Minibinder design against a ChrR-like cupin domain-containing protein

Target, a bacterial ChrR-like cupin domain-containing protein: MDIEGFGTPIDPDRIEWVETPGGNSTKVLRVSEETGSYTALFKAEKGTVNPPHIHLGPADFYVLSGRMDYRGGSSKAGDWIYEPNGAVHEATSHPEETVYLANVHGAIAFYGEDPGDGSERPIVGISDWRGMKAIQDLQKTTG

Starting binder: QDEEEKEELREFVKKKMGEYREERKKFLEEIDKDDDDDDDDDDKDNIDKIANYMAKFYEAFEELVAEFKEFIKKAKEEEEQ

Structure prediction before any mutation:
């Protein structure tokens, strides 16, 4: 029995962006409940700032256009970024519209404001496979 | 029926994201007005302020998903009565 449909290309231009909080939009290409991983295109509007976060699984990002600025550096179109499990990042900003491809193999937990009294920063948001599945269910495919 | 519920989901999300976008726009305009402070490093302070504000929206995103699920379940139960 032949394996039907494997390797079929996906044309992201036939997927409509789903607007998500914070000035970000998402196109979901793959979600795996079994592993908790997902593949998506993200678009950050000009002026978007994303809060600091921790990766609870490895992730890699390929910047297709625009740039991502953070304290001490930046990543731009053509750059590939790897985030090992447990990596913590400062807030990032986008001085121009940015599109990047992400392969994420675990939850990303977003931190709120530093309390300033030595106590731990609160986690105020989670991005994981469940949210990506919900976005995938919302997105429309043209043609 | 399932296609109708999916369209209601899309409309619910569009409405909520529109509200968030309007709030974000107002906040960013307020930050721009305060950018002319003479006495310190405004860009650094603005990034931190924006990051804290955007973290509020990430929290609302998870609540939005939960609210939507309850909204759709409640609406479906009312129509089945």
């Amino acid at each position: 029995m032949d394996i039907e449909g494997f390797g079929t290309p996906i044309d992201p231009d036939r997927i409509e962006w789903v607007e998500t909080p914070g000035g970000n939009s998402t196109k979901v290409l793959r979600v795996s409940e079994e592993t908790g991983s997902y593949t998506a295109l993200f678009k950050a509007e000009k002026g978007t700032v994303n809060p600091p976060h921790i990766h609870l699984g490895p992730a890699d990002f390929y910047v297709l256009s625009g740039r991502m600025d953070y304290r001490g550096g930046s990543s731009k179109a053509g750059d590939w970024i790897y985030e090992p499990n447990g990596a913590v990042h400062e807030a990032t900003s986008h001085p121009e519209e940015t599109v990047y491809l992400a392969n994420v193999h675990g939850a990303i937990a977003f931190y709120g404001e530093d309390p300033g009294d030595g106590s731990e920063r609160p986690i105020v948001g989670i991005s994981d496979w469940r949210g990506m599945k919900a976005i995938q269910d919302l997105q429309k495919t043209t043609g | 029926q399932d296609e109708e519920e999916k369209e209601e989901l899309r409309e619910f999300v569009k409405k909520k994201m529109g509200e968030y976008r309007e709030e974000r726009k107002k906040f960013l305009e307020e930050i721009d007005k305060d950018d002319d402070d003479d006495d310190d490093d405004d860009d650094k302070d603005n990034i931190d302020k924006i990051a804290n504000y955007m973290a509020k929206f990430y929290e609302a995103f998870e609540e939005l998903v939960a609210e939507f699920k309850e909204f759709i379940k409640k609406a479906k139960e009312e129509e089945e009565q």

All structures and binding outcomes here were predicted, and none were measured.

1. Modeling suggested that L9->I/F57->G/E59->T loosened binding relative to the starting design. L9 had packed against target L138, and F57 had grazed target P21. The variant could not be placed reliably. Glycine may have weakened the binder's second helix, but no edit was tested alone.

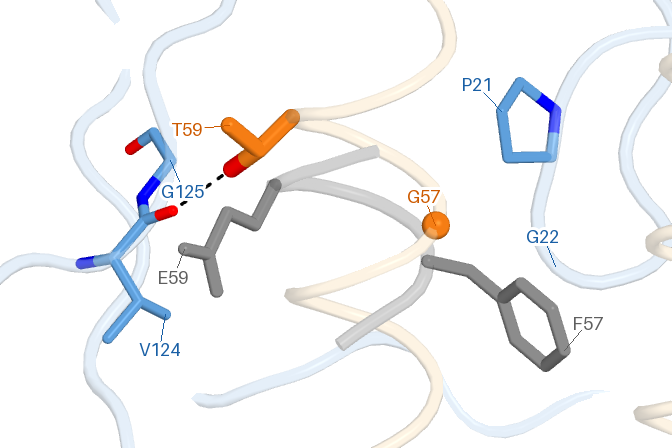
E59->T and F57->G near target P21, G22, V124 and G125, with old side chains gray, new ones orange and target residues blue. Only one of the repeated predictions is pictured each time, with dashes for its possible hydrogen bonds; some don't hold up in repeat predictions, and the text doesn't count them.

2. Against the starting design, A60->Q/E62->T/K69->F ranked higher for predicted binding and was carried forward. None of the old residues had held a steady contact, nor did Q60. T62 packed against target I126 and hydrogen-bonded to its backbone, while F69 lay against target W129, R130 and K133. Binder V65, F68 and I72 also gained contacts, so the benefit probably came from engaging this target helix more fully.

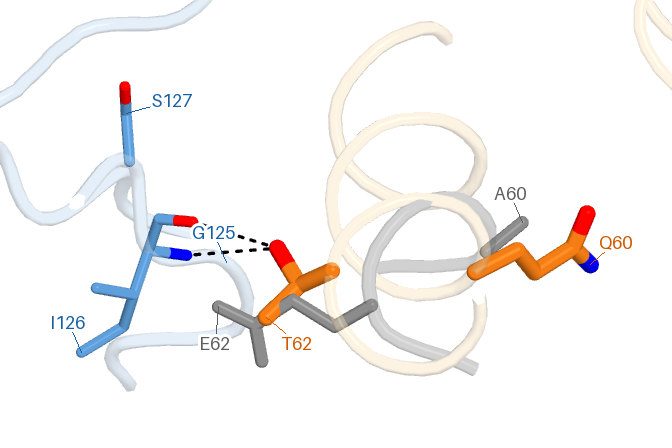
E62->T and A60->Q with target G125, I126 and S127.

3. The predicted effect of E7->Y/N52->S/E59->D was strongly detrimental. E7 had formed a salt bridge with target K140, N52 had hydrogen-bonded to target R121 and touched E113, and E59 had rested on target V124. No dependable pose emerged. Tyrosine lacks the charge for that bridge, and the two shorter side chains may have fallen short of their partners.

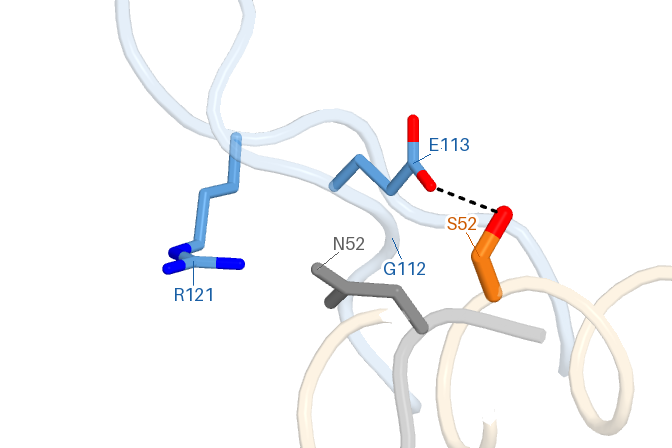
N52->S with target G112, E113 and R121.

4. In the model, R10->A/F57->L/V65->F far underperformed the best design so far. A10 lost arginine's hydrogen bond to the target L138 backbone and its packing on K140, and L57 only brushed target G22. F65 reached target A134, I135 and L138 instead of G131, which apparently did not make up for losses along the binder's first helix, including the E7 salt bridge.

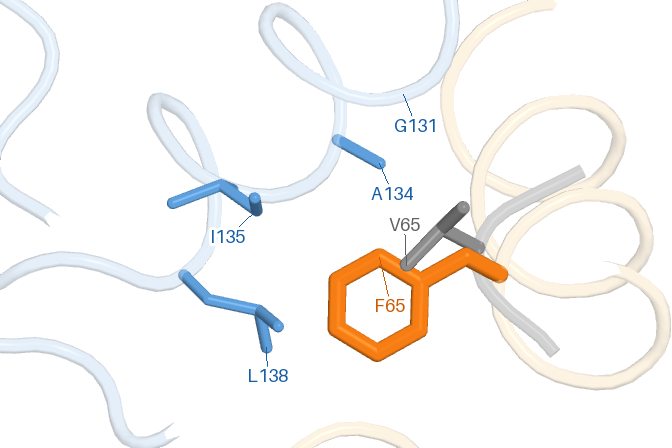
V65->F with target G131, A134, I135 and L138.

5. M17->A/K49->R/V65->L was likely a setback. Methionine had spanned target E19, T20 and P21, whereas alanine reached only E19. Position 49 stayed out of contact. L65 added target I135, but binder F61 lost that contact and T62 lost its hydrogen bond. Thinner packing over the target strand was one plausible cause.

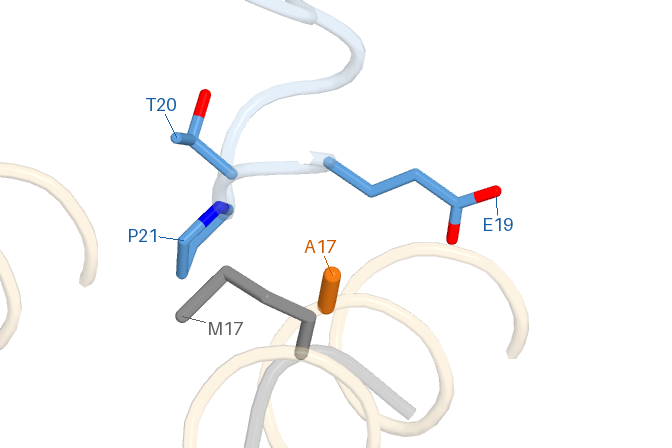
M17->A with target E19, T20 and P21.

6. Modeling suggested that A55->M/Y58->N/V65->I greatly loosened binding, leaving no credible complex. Y58 had hydrogen-bonded to target N24 and N50 while packing on P51 and F110, a double role that asparagine was probably too small to fill. A55 and V65 had sat against target P51 and G131, where added bulk may also have mattered.

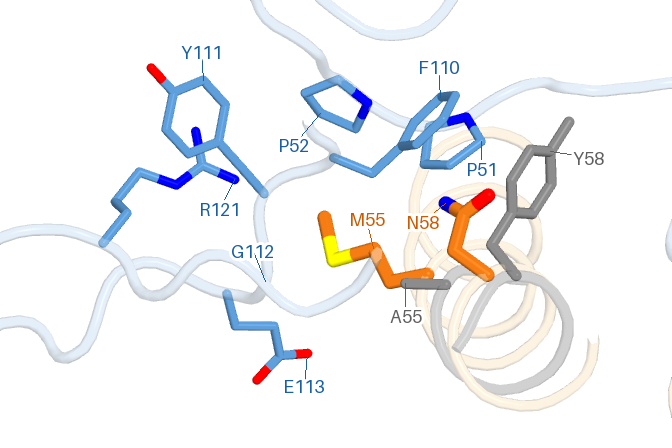
A55->M and Y58->N with target P51, P52, F110, Y111, G112, E113 and R121.

7. Compared with the best design so far, Y58->L/F61->R/F69->E ranked lower for predicted binding. L58 still packed on target P51 and F110 but had no hydroxyl for hydrogen bonding. R61 gave up phenylalanine's contacts with target T20, P21 and I135, and E69 left target W129, R130 and K133. Charged side chains seemed poor substitutes for these rings, even beside basic target residues.

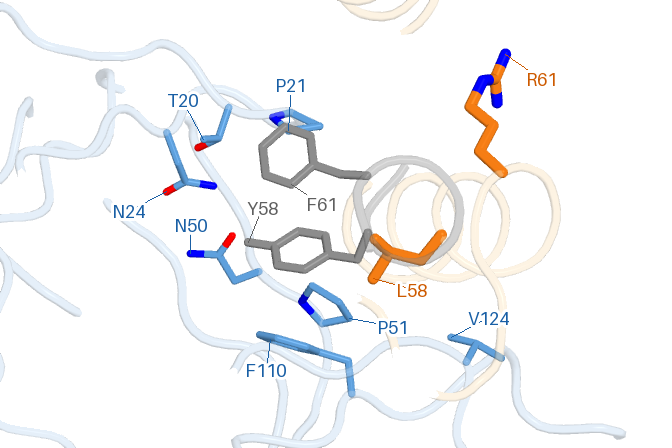
Y58->L and F61->R with target T20, P21, N24, N50, P51, F110 and V124.

8. The computed effect of R10->V/I47->Y/F61->T was severely detrimental, and the binder's position became uncertain. Valine could not supply R10's side-chain hydrogen bond, and threonine was probably too short to span target P21 and I135 as F61 had. I47 had only skimmed target V49 and S93, so the part played by tyrosine was unclear.

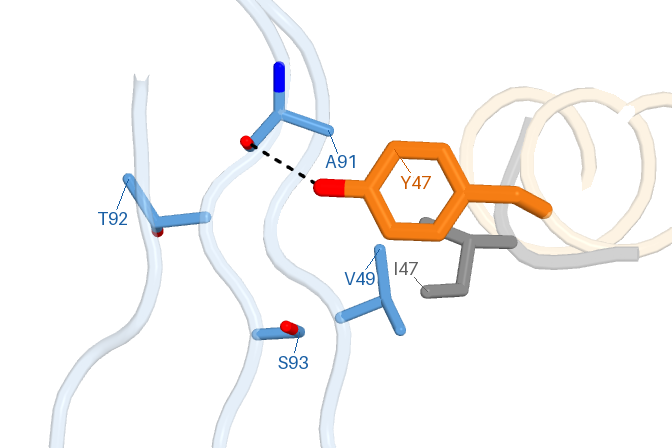
I47->Y with target V49, A91, T92 and S93.

9. Predicted binding of R10->N/F57->W/E59->A fell far short of the best design so far. N10 hydrogen-bonded to the backbone of target D137 instead of L138, W57 packed on target P21, and A59 kept target V124. However, binder E7, M17 and R24 each lost an interaction, suggesting a less favorable seating of the first helix.

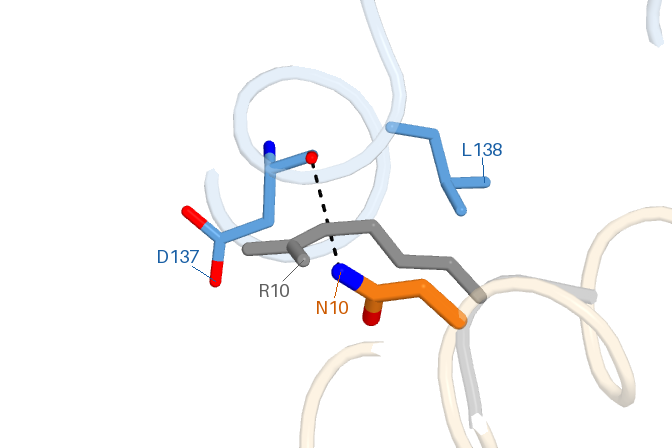
R10->N with target D137 and L138, the old binder laid onto the new pose.

10. I47->L/M54->R/Y58->V was likely a large setback, with no trustworthy pose. Valine removed Y58's ring and hydroxyl, and arginine put a charge where M54 had lightly touched target G22, V49 and P51, all nonpolar. Either could have mattered more than the conservative edit at the lightly engaged I47.

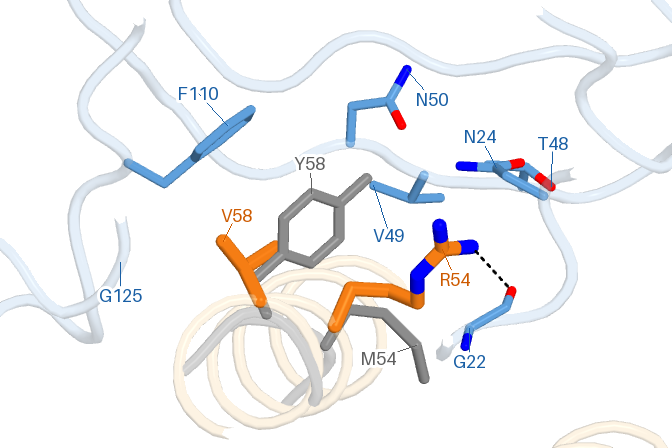
Y58->V and M54->R with target G22, N24, T48, V49, N50, F110 and G125.

11. The model indicated that R21->V/I50->F/E59->F sharply weakened binding, and it gave no settled arrangement. Valine could not replace R21's salt bridges to target E19 and E45. I50 and E59 had packed on target V49 and V124, where rigid rings may have fitted poorly.

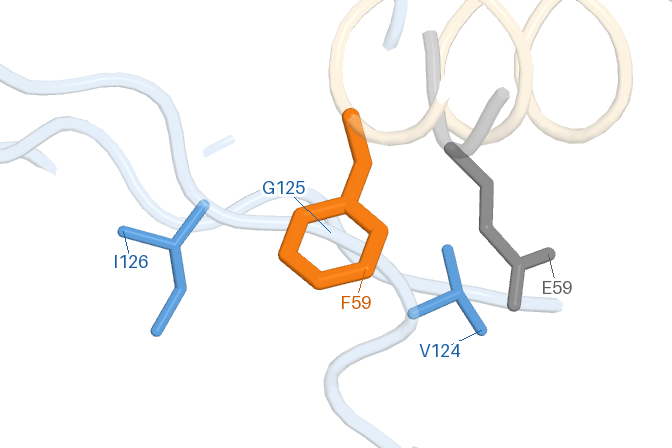
E59->F with target V124, G125 and I126.

12. Against the best design so far, F57->I/F61->L/F69->L ranked much lower for predicted binding. I57 lost its slight touch on target P21, L61 retained only P21, and L69 retained only target R130. Binder Y58 also lost its hydrogen bond to target N24. Greasy side chains were apparently insufficient without the breadth of the rings.

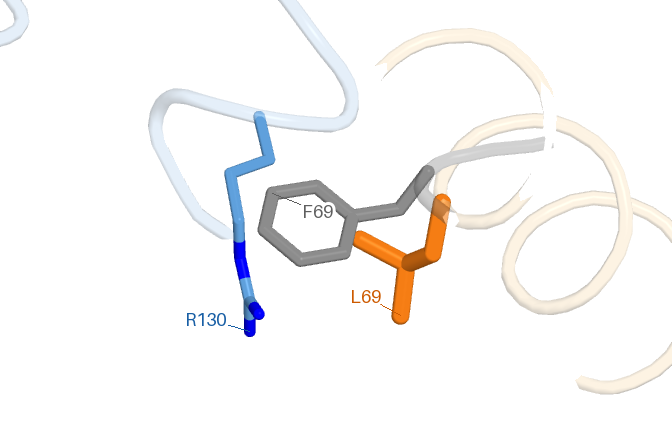
F69->L with target R130, the old binder laid onto the new pose.

13. The predicted effect of V13->Y/K14->F/Y20->W was strongly favorable, and the variant became the best design so far. V13 had only grazed the target, and K14 had made no steady contact. Y13 packed on target V18 and L138 and hydrogen-bonded to the E19 backbone, F14 also covered V18, and W20 kept tyrosine's contact with target P21. Binder R10 gained a salt bridge to target E16, while R21 lost its bridge to E45. Burying V18 probably helped, though the credit belonged to the edits jointly.

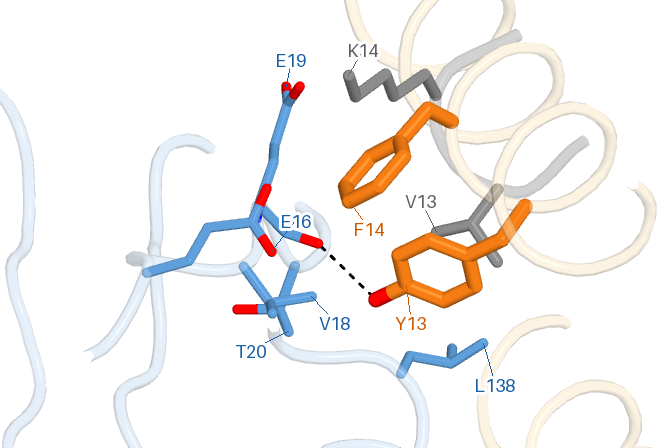
V13->Y and K14->F with target E16, V18, E19, T20 and L138.

14. In the model, I50->K/Y58->I/F61->Q underperformed the best design so far. K50 kept target V49. I58 packed on target P51, F110 and G125 but lost the hydrogen bond to N50, and Q61 held P21 without T20 or I135. These losses, along with the salt bridges of binder E7 and R10, plausibly outweighed new packing by M54 and F57.

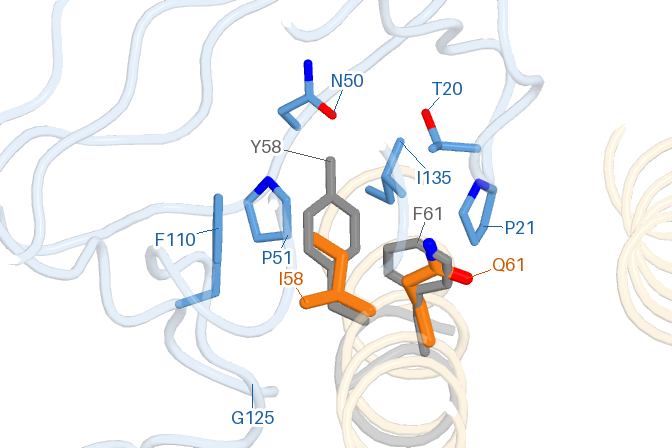
Y58->I and F61->Q with target T20, P21, N50, P51, F110, G125 and I135.

15. M54->T/E59->K/V65->L was likely a wash and was not kept. T54 improved on methionine's light contacts, packing on target P51 and hydrogen-bonding to the V49 backbone. K59 stayed on target V124 and added a backbone-to-backbone hydrogen bond, while L65 extended from target G131 to A134 and I135. Binder F61 lost I135 and R10 lost its salt bridge, perhaps cancelling the gains.

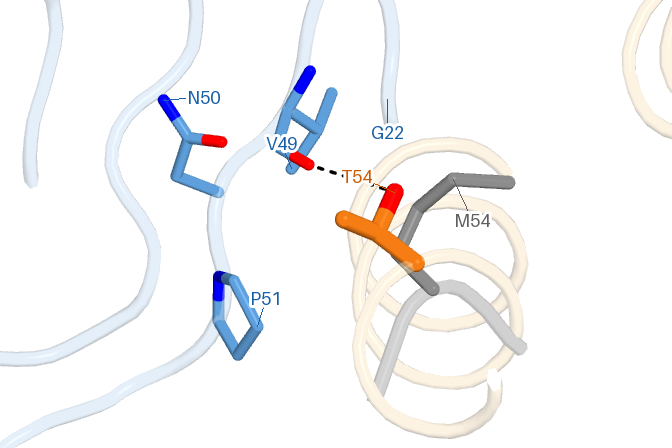
M54->T with target G22, V49, N50 and P51.

16. Modeling suggested that D40->E/I50->K/F61->Q greatly loosened binding. Loop position 40 stayed out of contact, K50 kept target V49, and Q61 again lost target T20 and I135, the likeliest cost. The contacts did not explain why the drop was larger than in variant 14.

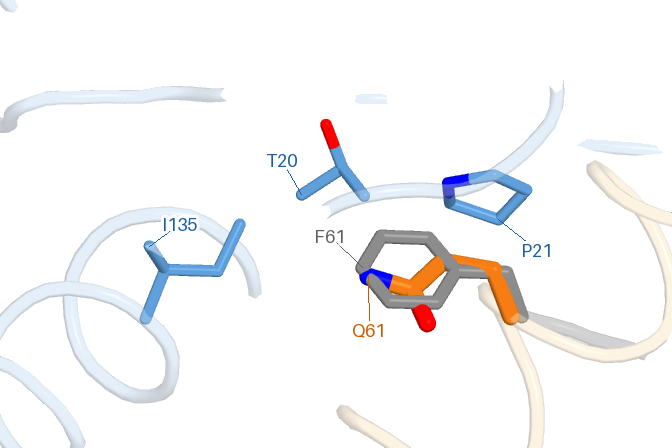
F61->Q with target T20, P21 and I135.

The best design overall was variant 13, which combined A60->Q/E62->T/K69->F with V13->Y/K14->F/Y20->W. It had a confidently modeled interface and far better predicted binding than the start.

Final binder: QDEEEKEELREFYFKKMGEWREERKKFLEEIDKDDDDDDDDDDKDNIDKIANYMAKFYEQFTELVAEFFEFIKKAKEEEEQ

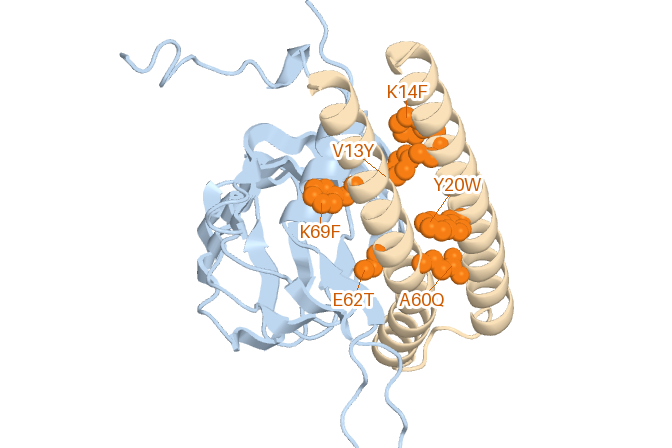
The final complex, with the target pale blue, the binder pale orange and side chains that differ from the start as orange spheres.

The predictions favored broad aromatic coverage by both binder helices, although edits always came in groups and single-position preferences remain inferences. On the first helix, they favored rings at 13 and 14 over target V18, with M17 and W20 around target P21. Charged partners flanked these: E7 for target K140, R10 for target E16 and the L138 backbone, and R21 and R24 for target E19 and E45.

On the second helix, the predictions favored Y58 for both packing and hydrogen bonding at target N50, P51 and F110, and F61 across target T20, P21 and I135. They also favored T62 at the target I126 backbone and F69 against target W129, R130 and K133. Threonine at 54, lysine at 59 and leucine at 65 were tolerated together. The edits to avoid were shortening R10 or M17 and replacing the rings at 57, 58, 61 or 69, since every variant that did so was predicted to bind less well.